The binder covers a helix of its target, a bacterial NADPH-dependent FMN reductase-like domain-containing protein, along with the edge of a neighbouring strand. This surface runs from a small nonpolar patch to a cluster of lysines and arginines. All structures and effects on binding described here are computed rather than measured.

Target sequence: MKILVFGASNSSDSINKKLASSVSKYYKEKEDSIEIIDLNDFEAPLFSKDKEKEIGIPEGPLQFAEKIDTADFIIISFAENNGNYNVGYKNLVDWTSRIKGRKIYNGKPVFLLATSQGRRGGQSVLDIATQRMPFDGAEVLETFSLPEFDNNFEEGKGITTPLLRSQLEAKVRKTKRLMAEILMR

Starting minibinder, 68 residues: SEEEKAFNQAMIAKIIALNRKAEEILTPEQWDEFLAKFDKLMADFDGKGYEELYEKSRQIFLDIYNSQ

Predicted starting complex, target first:
């Protein structure tokens, strides 16, 4: 199973990339491949209809769509900026939505995460993303919010709070069960 | 206090054990319902009252299990 992993952020030190990377480790089986990408490698100028007329669809969004198309399962952790998507992510998916003959996530199953330093753990952006994903061509298998990143996460160890770790692990087991069913379709 | 910390740790262990047992006993459809309801409990949980969280989790399990 090929697994695509990223933080939905253009920050070079993204806590959401760290969370997504840590969660992806639960899926490492001998037949699985995990690809962690950085959205900064898929940059594009600010989307507008005028810009699209001028230059067409930039290479970054085209390469991002190719990463989605080769994946069987996608793990995304959403940065929350002002209660919504990070601007780098929003811009990338706005461009990607212009590719004809497909939706952004092209029918792919997704596990949606979010974290922040606050008590809400990016819950607002997670809710927005969860509502949008079916329209963007994704099948949402599960969601998970990690509150208070610095208090509940340690790089190298992952989630350090037993109850939160147990909750994530249960969702990992559920997503693995659902993926087994999807792969048999 | 140290007594409160020890009590909370014991209750957390009970919640984890309950959830693992529920996952073992329930059908996949029942478990998915349990997990979704527990998720809502966790979203509203303010980090206080682990005993109440345990009792609510146990009641969710019983309601689902007995709805057959």
């Amino acid at each position: 199973m090929k697994i695509l992993v990223f933080g939905a952020s253009n920050s070079s030190d993204s806590i959401n990339k760290k969370l997504a990377s840590s969660v992806s480790k639960y899926y490492k089986e001998k037949e699985d491949s995990i690809e962690i990408i950085d959205l900064n490698d898929f940059e594009a100028p600010l989307f507008s209809k005028d810009k699209e007329k001028e230059i067409g669809i930039p290479e970054g969004p085209l390469q991002f769509a190719e990463k989605i198309d080769t994946a069987d399962f996608i793990i995304i952790s959403f940065a929350e900026n002002n209660g919504n998507y990070n601007v780098g992510y929003k811009n990338l998916v706005d461009w990607t939505s212009r590719i004809k003959g497909r939706k952004i996530y092209n029918g792919k199953p997704v596990f949606l995460l979010a974290t922040s330093q606050g008590r809400r753990g990016g819950q607002s952006v997670l809710d927005i993303a969860t509502q949008r994903m079916p329209f963007d061509g994704a099948e949402v298998l599960e969601t998970f919010s990690l509150p208070e990143f610095d208090n509940n996460f340690e790089e190298g160890k992952g989630i350090t709070t037993p109850l939160l770790r147990s909750q994530l692990e249960a969702k990992v087991r559920k997503t693995k069960r659902l993926m087994a069913e999807i792969l048999m379709r | 206090s140290e007594e409160e910390k020890a009590f909370n740790q014991a209750m957390i262990a009970k919640i984890i054990a309950l959830n693992r047992k529920a996952e073992e006993i329930l059908t996949p459809e029942q478990w998915d319902e349990f997990l979704a309801k527990f998720d809502k409990l966790m979203a509203d949980f303010d980090g206080k009252g682990y005993e109440e969280l345990y009792e609510k989790s146990r009641q969710i399990f019983l309601d689902i299990y007995n709805s057959q």

On binder helix 1, Ile16 rests against target Pro162, Leu163 and Ser166, while Arg20 and Glu23 meet target Arg173. On helix 2, Pro28, Asp32, Asp39 and Met42 follow the target helix from Arg177 back to Leu163. Every mutation is in the binder, and each variant is compared with its parent, the best design so far.

In the Ala10→Lys variant, predicted recognition of the target is improved, and it becomes the parent. Neither side chain at this helix 1 position makes a steady target contact, so the contacts do not explain the gain.

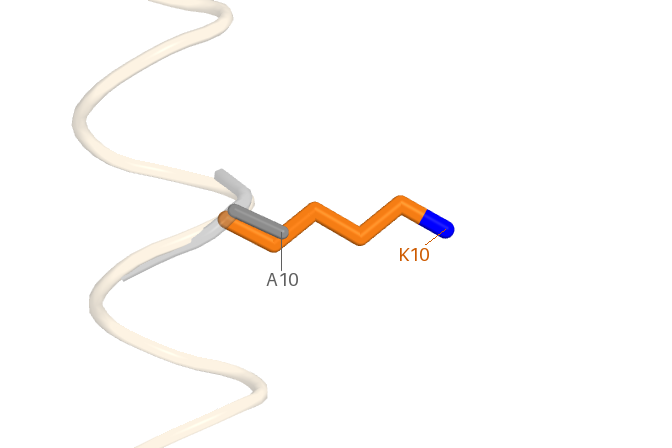
Ala10→Lys has no target residue close enough to draw; close-ups show old side chains in gray, new ones in orange and target residues in blue. Throughout, dashed lines are the polar contacts of just the one model drawn; the discussion ignores those that don't recur across predictions.

If the binder takes on Ala6→Glu + Thr27→Ser + Gln68→Asn, its predicted engagement is severely impaired. No reliable binding mode emerges, although none of these positions, one in helix 1 and two in loops, steadily touches the target in the parent. The cause is unclear.

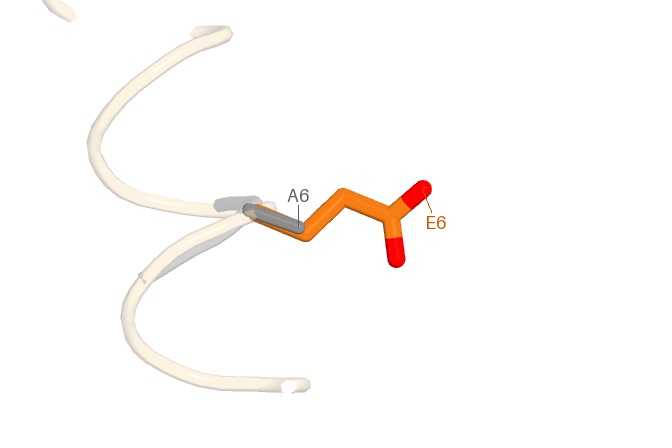
Ala6→Glu, with the variant overlaid on the parent's pose.

The Phe7→His + Asn19→Ile form is computed to perform far worse than the parent and cannot be placed with confidence. Both original helix 1 residues lack steady target contacts, leaving the loss unexplained.

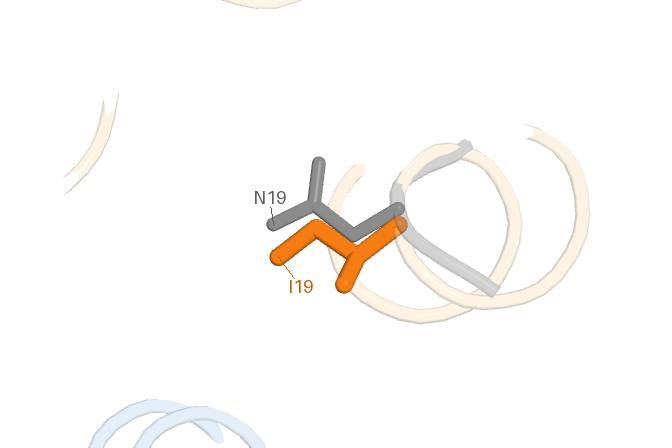
Asn19→Ile in the double variant, overlaid on the parent's pose.

With Pro28→Lys present, the binder's hold is expected to loosen greatly. The proline, at the start of helix 2, lies against target Arg177, whereas the lysine finds no lasting partner and the binder sits differently. The loss may reflect that rearrangement in this particular parent more than any requirement for proline.

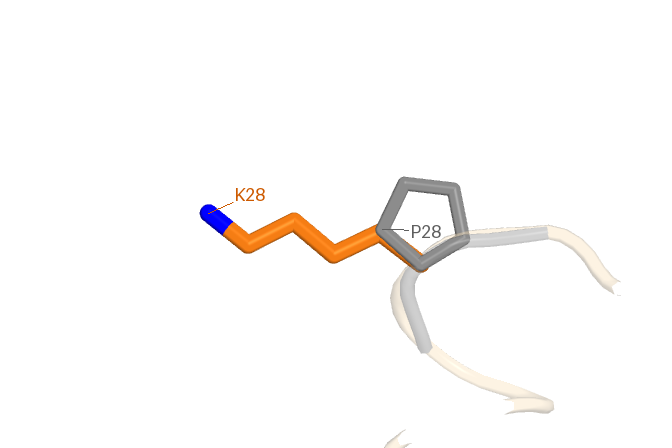
Pro28→Lys, with the parent binder overlaid on the new pose.

In the Glu23→Gln + Phe38→Glu variant, modelled recognition is far poorer, with no dependable pose. In the parent, Glu23 forms a salt bridge with target Arg173, and Phe38 on helix 2 grazes target Leu163. Losing the charge pair could matter, as could putting an acid beside a leucine, but the two effects are not separated.

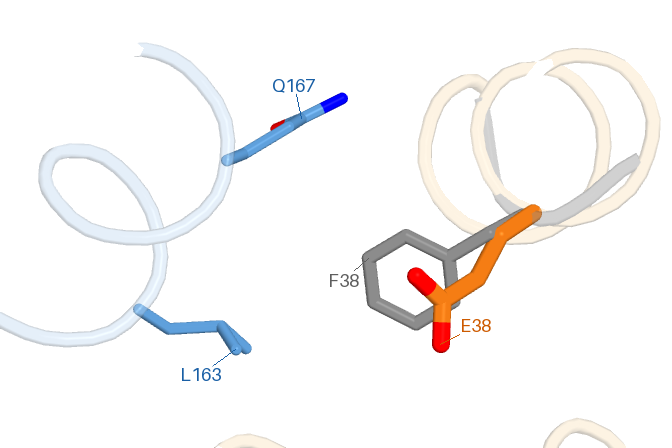
Phe38→Glu overlaid on the parent's pose, with target Leu163 and Gln167.

If the binder takes on Asn19→Ile alone, engagement is predicted to be severely impaired, and the placement is again uncertain. This mutation could therefore account for the earlier loss alongside Phe7→His. Asn19 has no steady target partner, so the contacts offer no reason for its sensitivity.

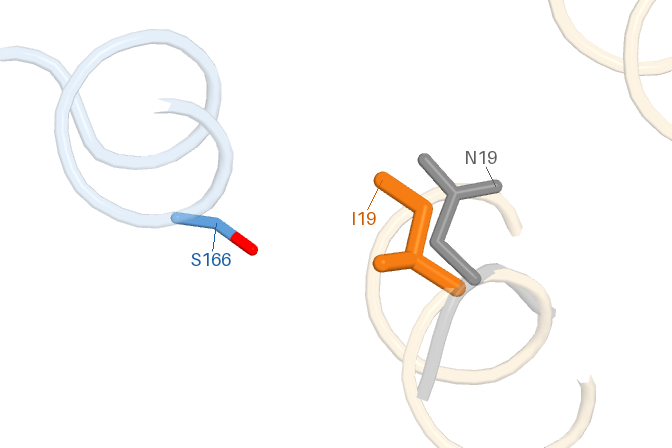
Asn19→Ile overlaid on the parent's pose, with target Ser166.

The Leu35→Arg form performs far worse in the prediction and has no convincing pose. Leu35, on helix 2, lightly touches target Glu142, Ala170, Lys171 and Lys174. A longer, positive side chain probably fits poorly so near two lysines.

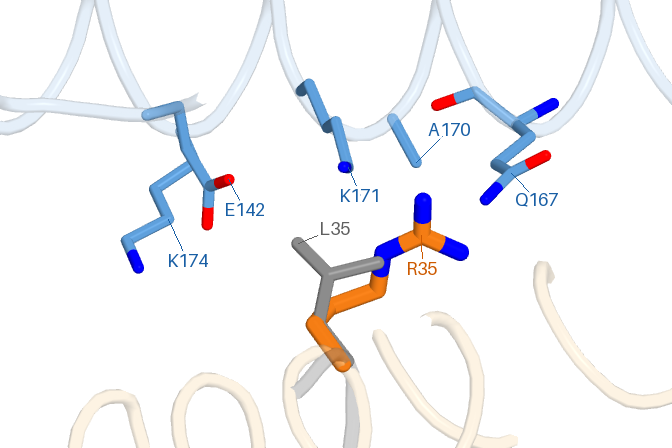
Leu35→Arg overlaid on the parent's pose, with target Glu142, Gln167, Ala170, Lys171 and Lys174.

With Glu23→Lys + Phe38→Arg, the modelled hold loosens sharply, and no binding mode is well defined. Lysine replaces the acid paired with target Arg173, plausibly turning attraction into repulsion. Arginine replaces the ring that skims target Leu163, and its share of the loss is unknown.

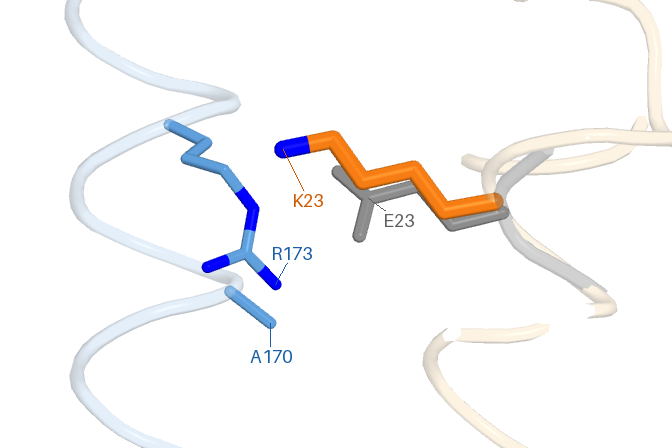
Glu23→Lys overlaid on the parent's pose, with target Ala170 and Arg173.

In the Ser1→Gly + Asp44→Gly variant, predicted recognition is about equal to that of the parent, which is retained. Neither the N-terminal residue nor this helix 2 position engages the target steadily, before or after.

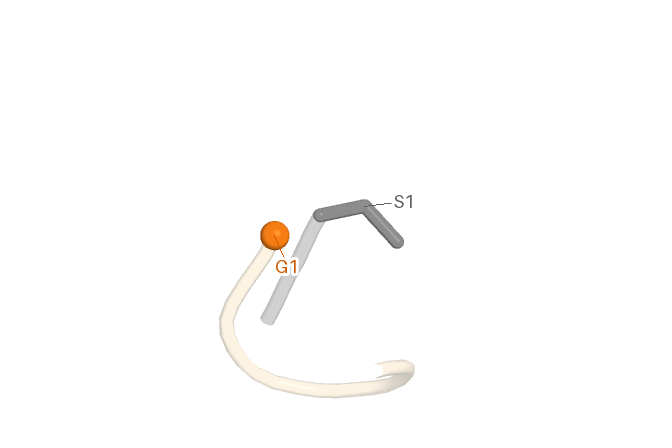
Ser1→Gly, with no target residue near enough to draw.

If the binder takes on Arg20→Gln + Met42→Val, its engagement is expected to be enhanced, and both mutations are carried forward. Arg20 lies against target Arg173, positive beside positive, while Gln20 makes no steady contact. Met42 packs against target Leu163 and Gln167, while the shorter valine only brushes Gln167. Relief of repulsion may outweigh the lost packing, though neither mutation is tested alone.

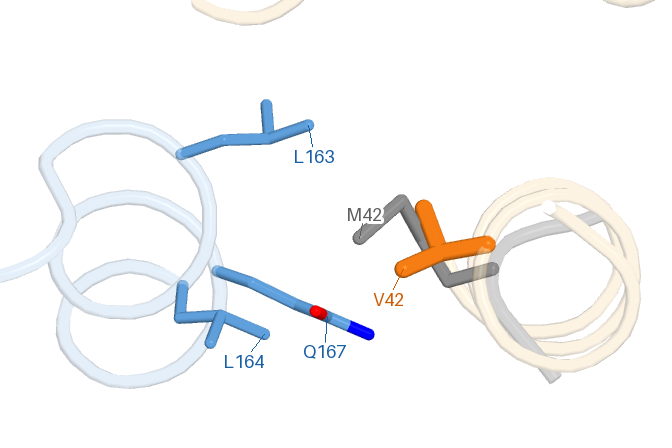
Met42→Val, with target Leu163, Leu164 and Gln167.

The Pro28→Lys + Val42→Met + Tyr65→Leu form is computed to perform better and becomes the parent. Methionine regains its packing against target Leu163 and Gln167, and binder Ile15 now also meets Leu163. Lys28, damaging in the earlier parent, here lies along target Arg177 as the proline does. Position 65, on helix 3, has no steady target contact either way. Fuller coverage of the nonpolar patch is a plausible, unproven source of the gain.

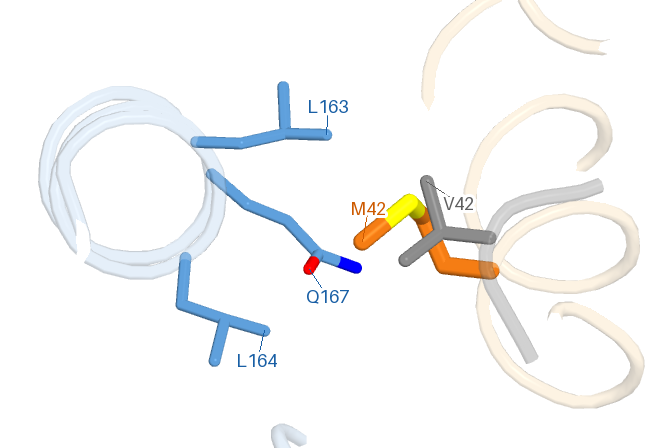
Val42→Met, with target Leu163, Leu164 and Gln167.

With Ile15→Val + Phe38→Ile + Asp39→Leu, the predicted hold loosens greatly and no reliable pose remains. Asp39, though near the like charge of target Glu142, hydrogen-bonds to target Gln167 and forms a salt bridge with Lys171; leucine can do neither. The smaller residues at 15 and 38 may also erode Ile15's packing against target Leu163 and Phe38's light contact with Leu163 and Gln167.

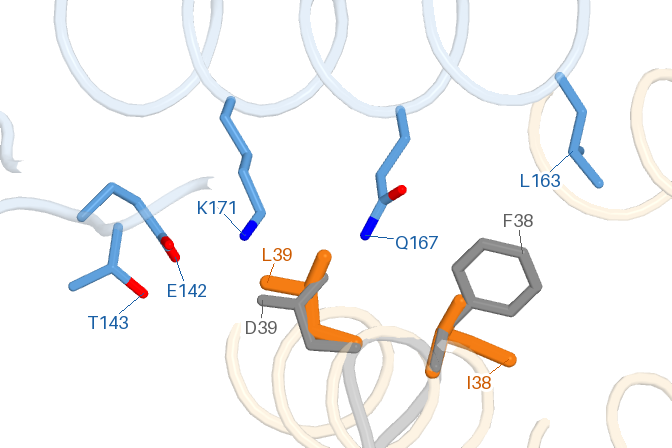
Asp39→Leu + Phe38→Ile overlaid on the parent's pose, with target Glu142, Thr143, Leu163, Gln167 and Lys171.

In the Lys28→His + Trp31→Tyr variant, computed recognition roughly equals that of the parent, which stays. Histidine keeps the contact with target Arg177, and tyrosine on helix 2 grazes target Ala170 as tryptophan does, suggesting some latitude at both positions.

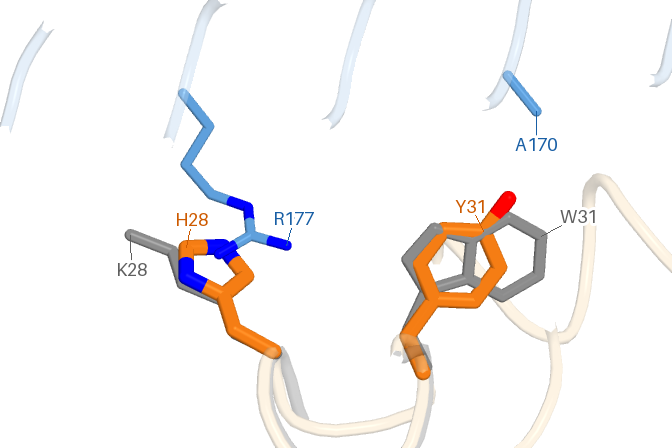
Lys28→His + Trp31→Tyr, with target Ala170 and Arg177.

If the binder takes on Lys28→His + Phe38→Lys + Glu52→Asp, predicted engagement is essentially preserved, and the parent is kept. His28 again meets target Arg177, and position 52 on helix 3 has no steady partner with either acid. Lys38 loses the slight contact with target Leu163 but still brushes Gln167. This tolerance hints that the earlier losses involving position 38 owe more to the accompanying mutations, although the substitutions differ.

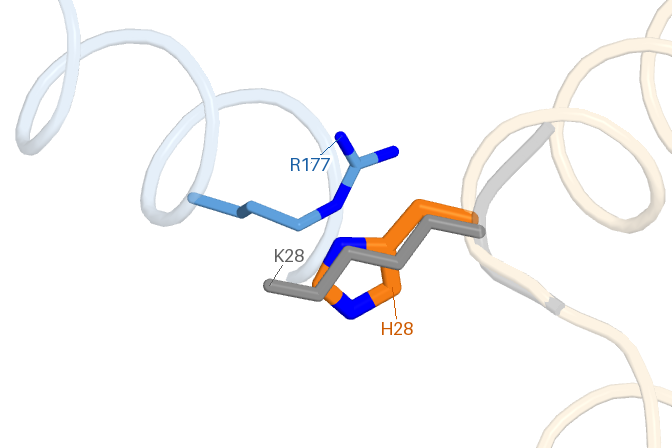
Lys28→His, with target Arg177.

The Asp32→Trp + Asp39→Glu + Met42→Ala form is predicted to perform far worse than the parent. Trp32 keeps the contact with target Lys174 and adds Leu178, but forfeits the salt bridge to Arg177. Glu39 still pairs with target Lys171 and is no longer close to Glu142, but lacks the hydrogen bond to Gln167. Ala42 loses target Leu163 and scarcely reaches Gln167. These losses apparently outweigh a new salt bridge from binder Lys28 to target Glu181 and closer packing of binder Trp31 against target Ala170.

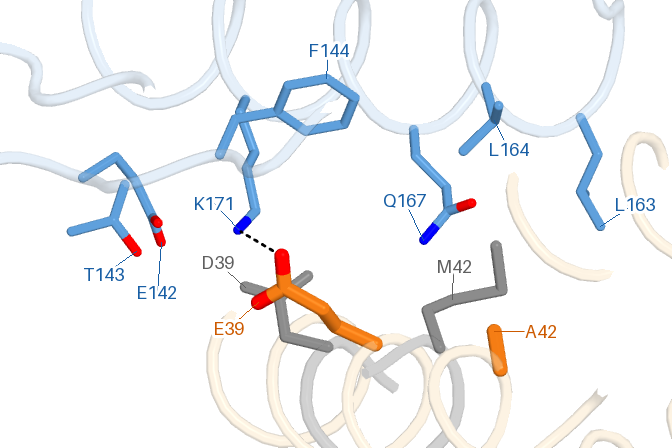
Asp39→Glu + Met42→Ala, with target residues including Glu142, Leu163, Gln167 and Lys171.

The best design overall carries Ala10→Lys + Arg20→Gln + Pro28→Lys + Tyr65→Leu, with Met42 restored. It is predicted to bind far better than the starting design, through a confidently modelled interface.

Final sequence: SEEEKAFNQKMIAKIIALNQKAEEILTKEQWDEFLAKFDKLMADFDGKGYEELYEKSRQIFLDILNSQ

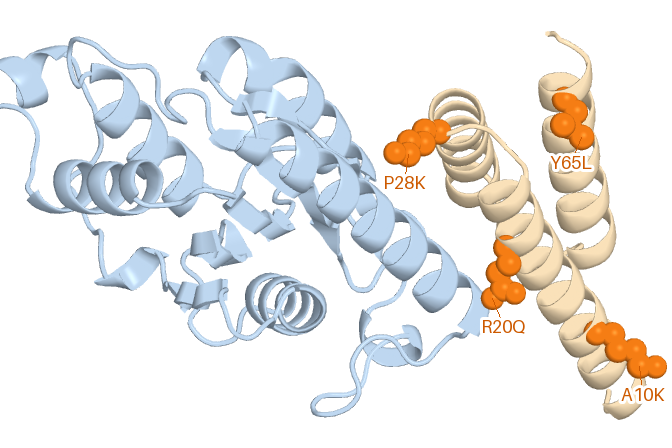
The final complex, with the target pale blue, the binder pale orange and side chains that differ from the start as orange spheres.

The predictions favor a binder that covers the patch around target Leu163 with sizeable nonpolar side chains, here Ile15, Ile16 and Met42, and answers the basic cluster with acids. Binder Glu23 pairs with target Arg173, Asp32 with Arg177, and Asp39 with Lys171 while also hydrogen-bonding to Gln167. A neutral residue appears preferable at binder position 20, and position 28 can meet target Arg177 with proline, lysine or histidine, depending on the surrounding sequence. The predictions argue against isoleucine at binder position 19 and arginine at 35 and, on the evidence of combined mutations only, against removing the paired acids.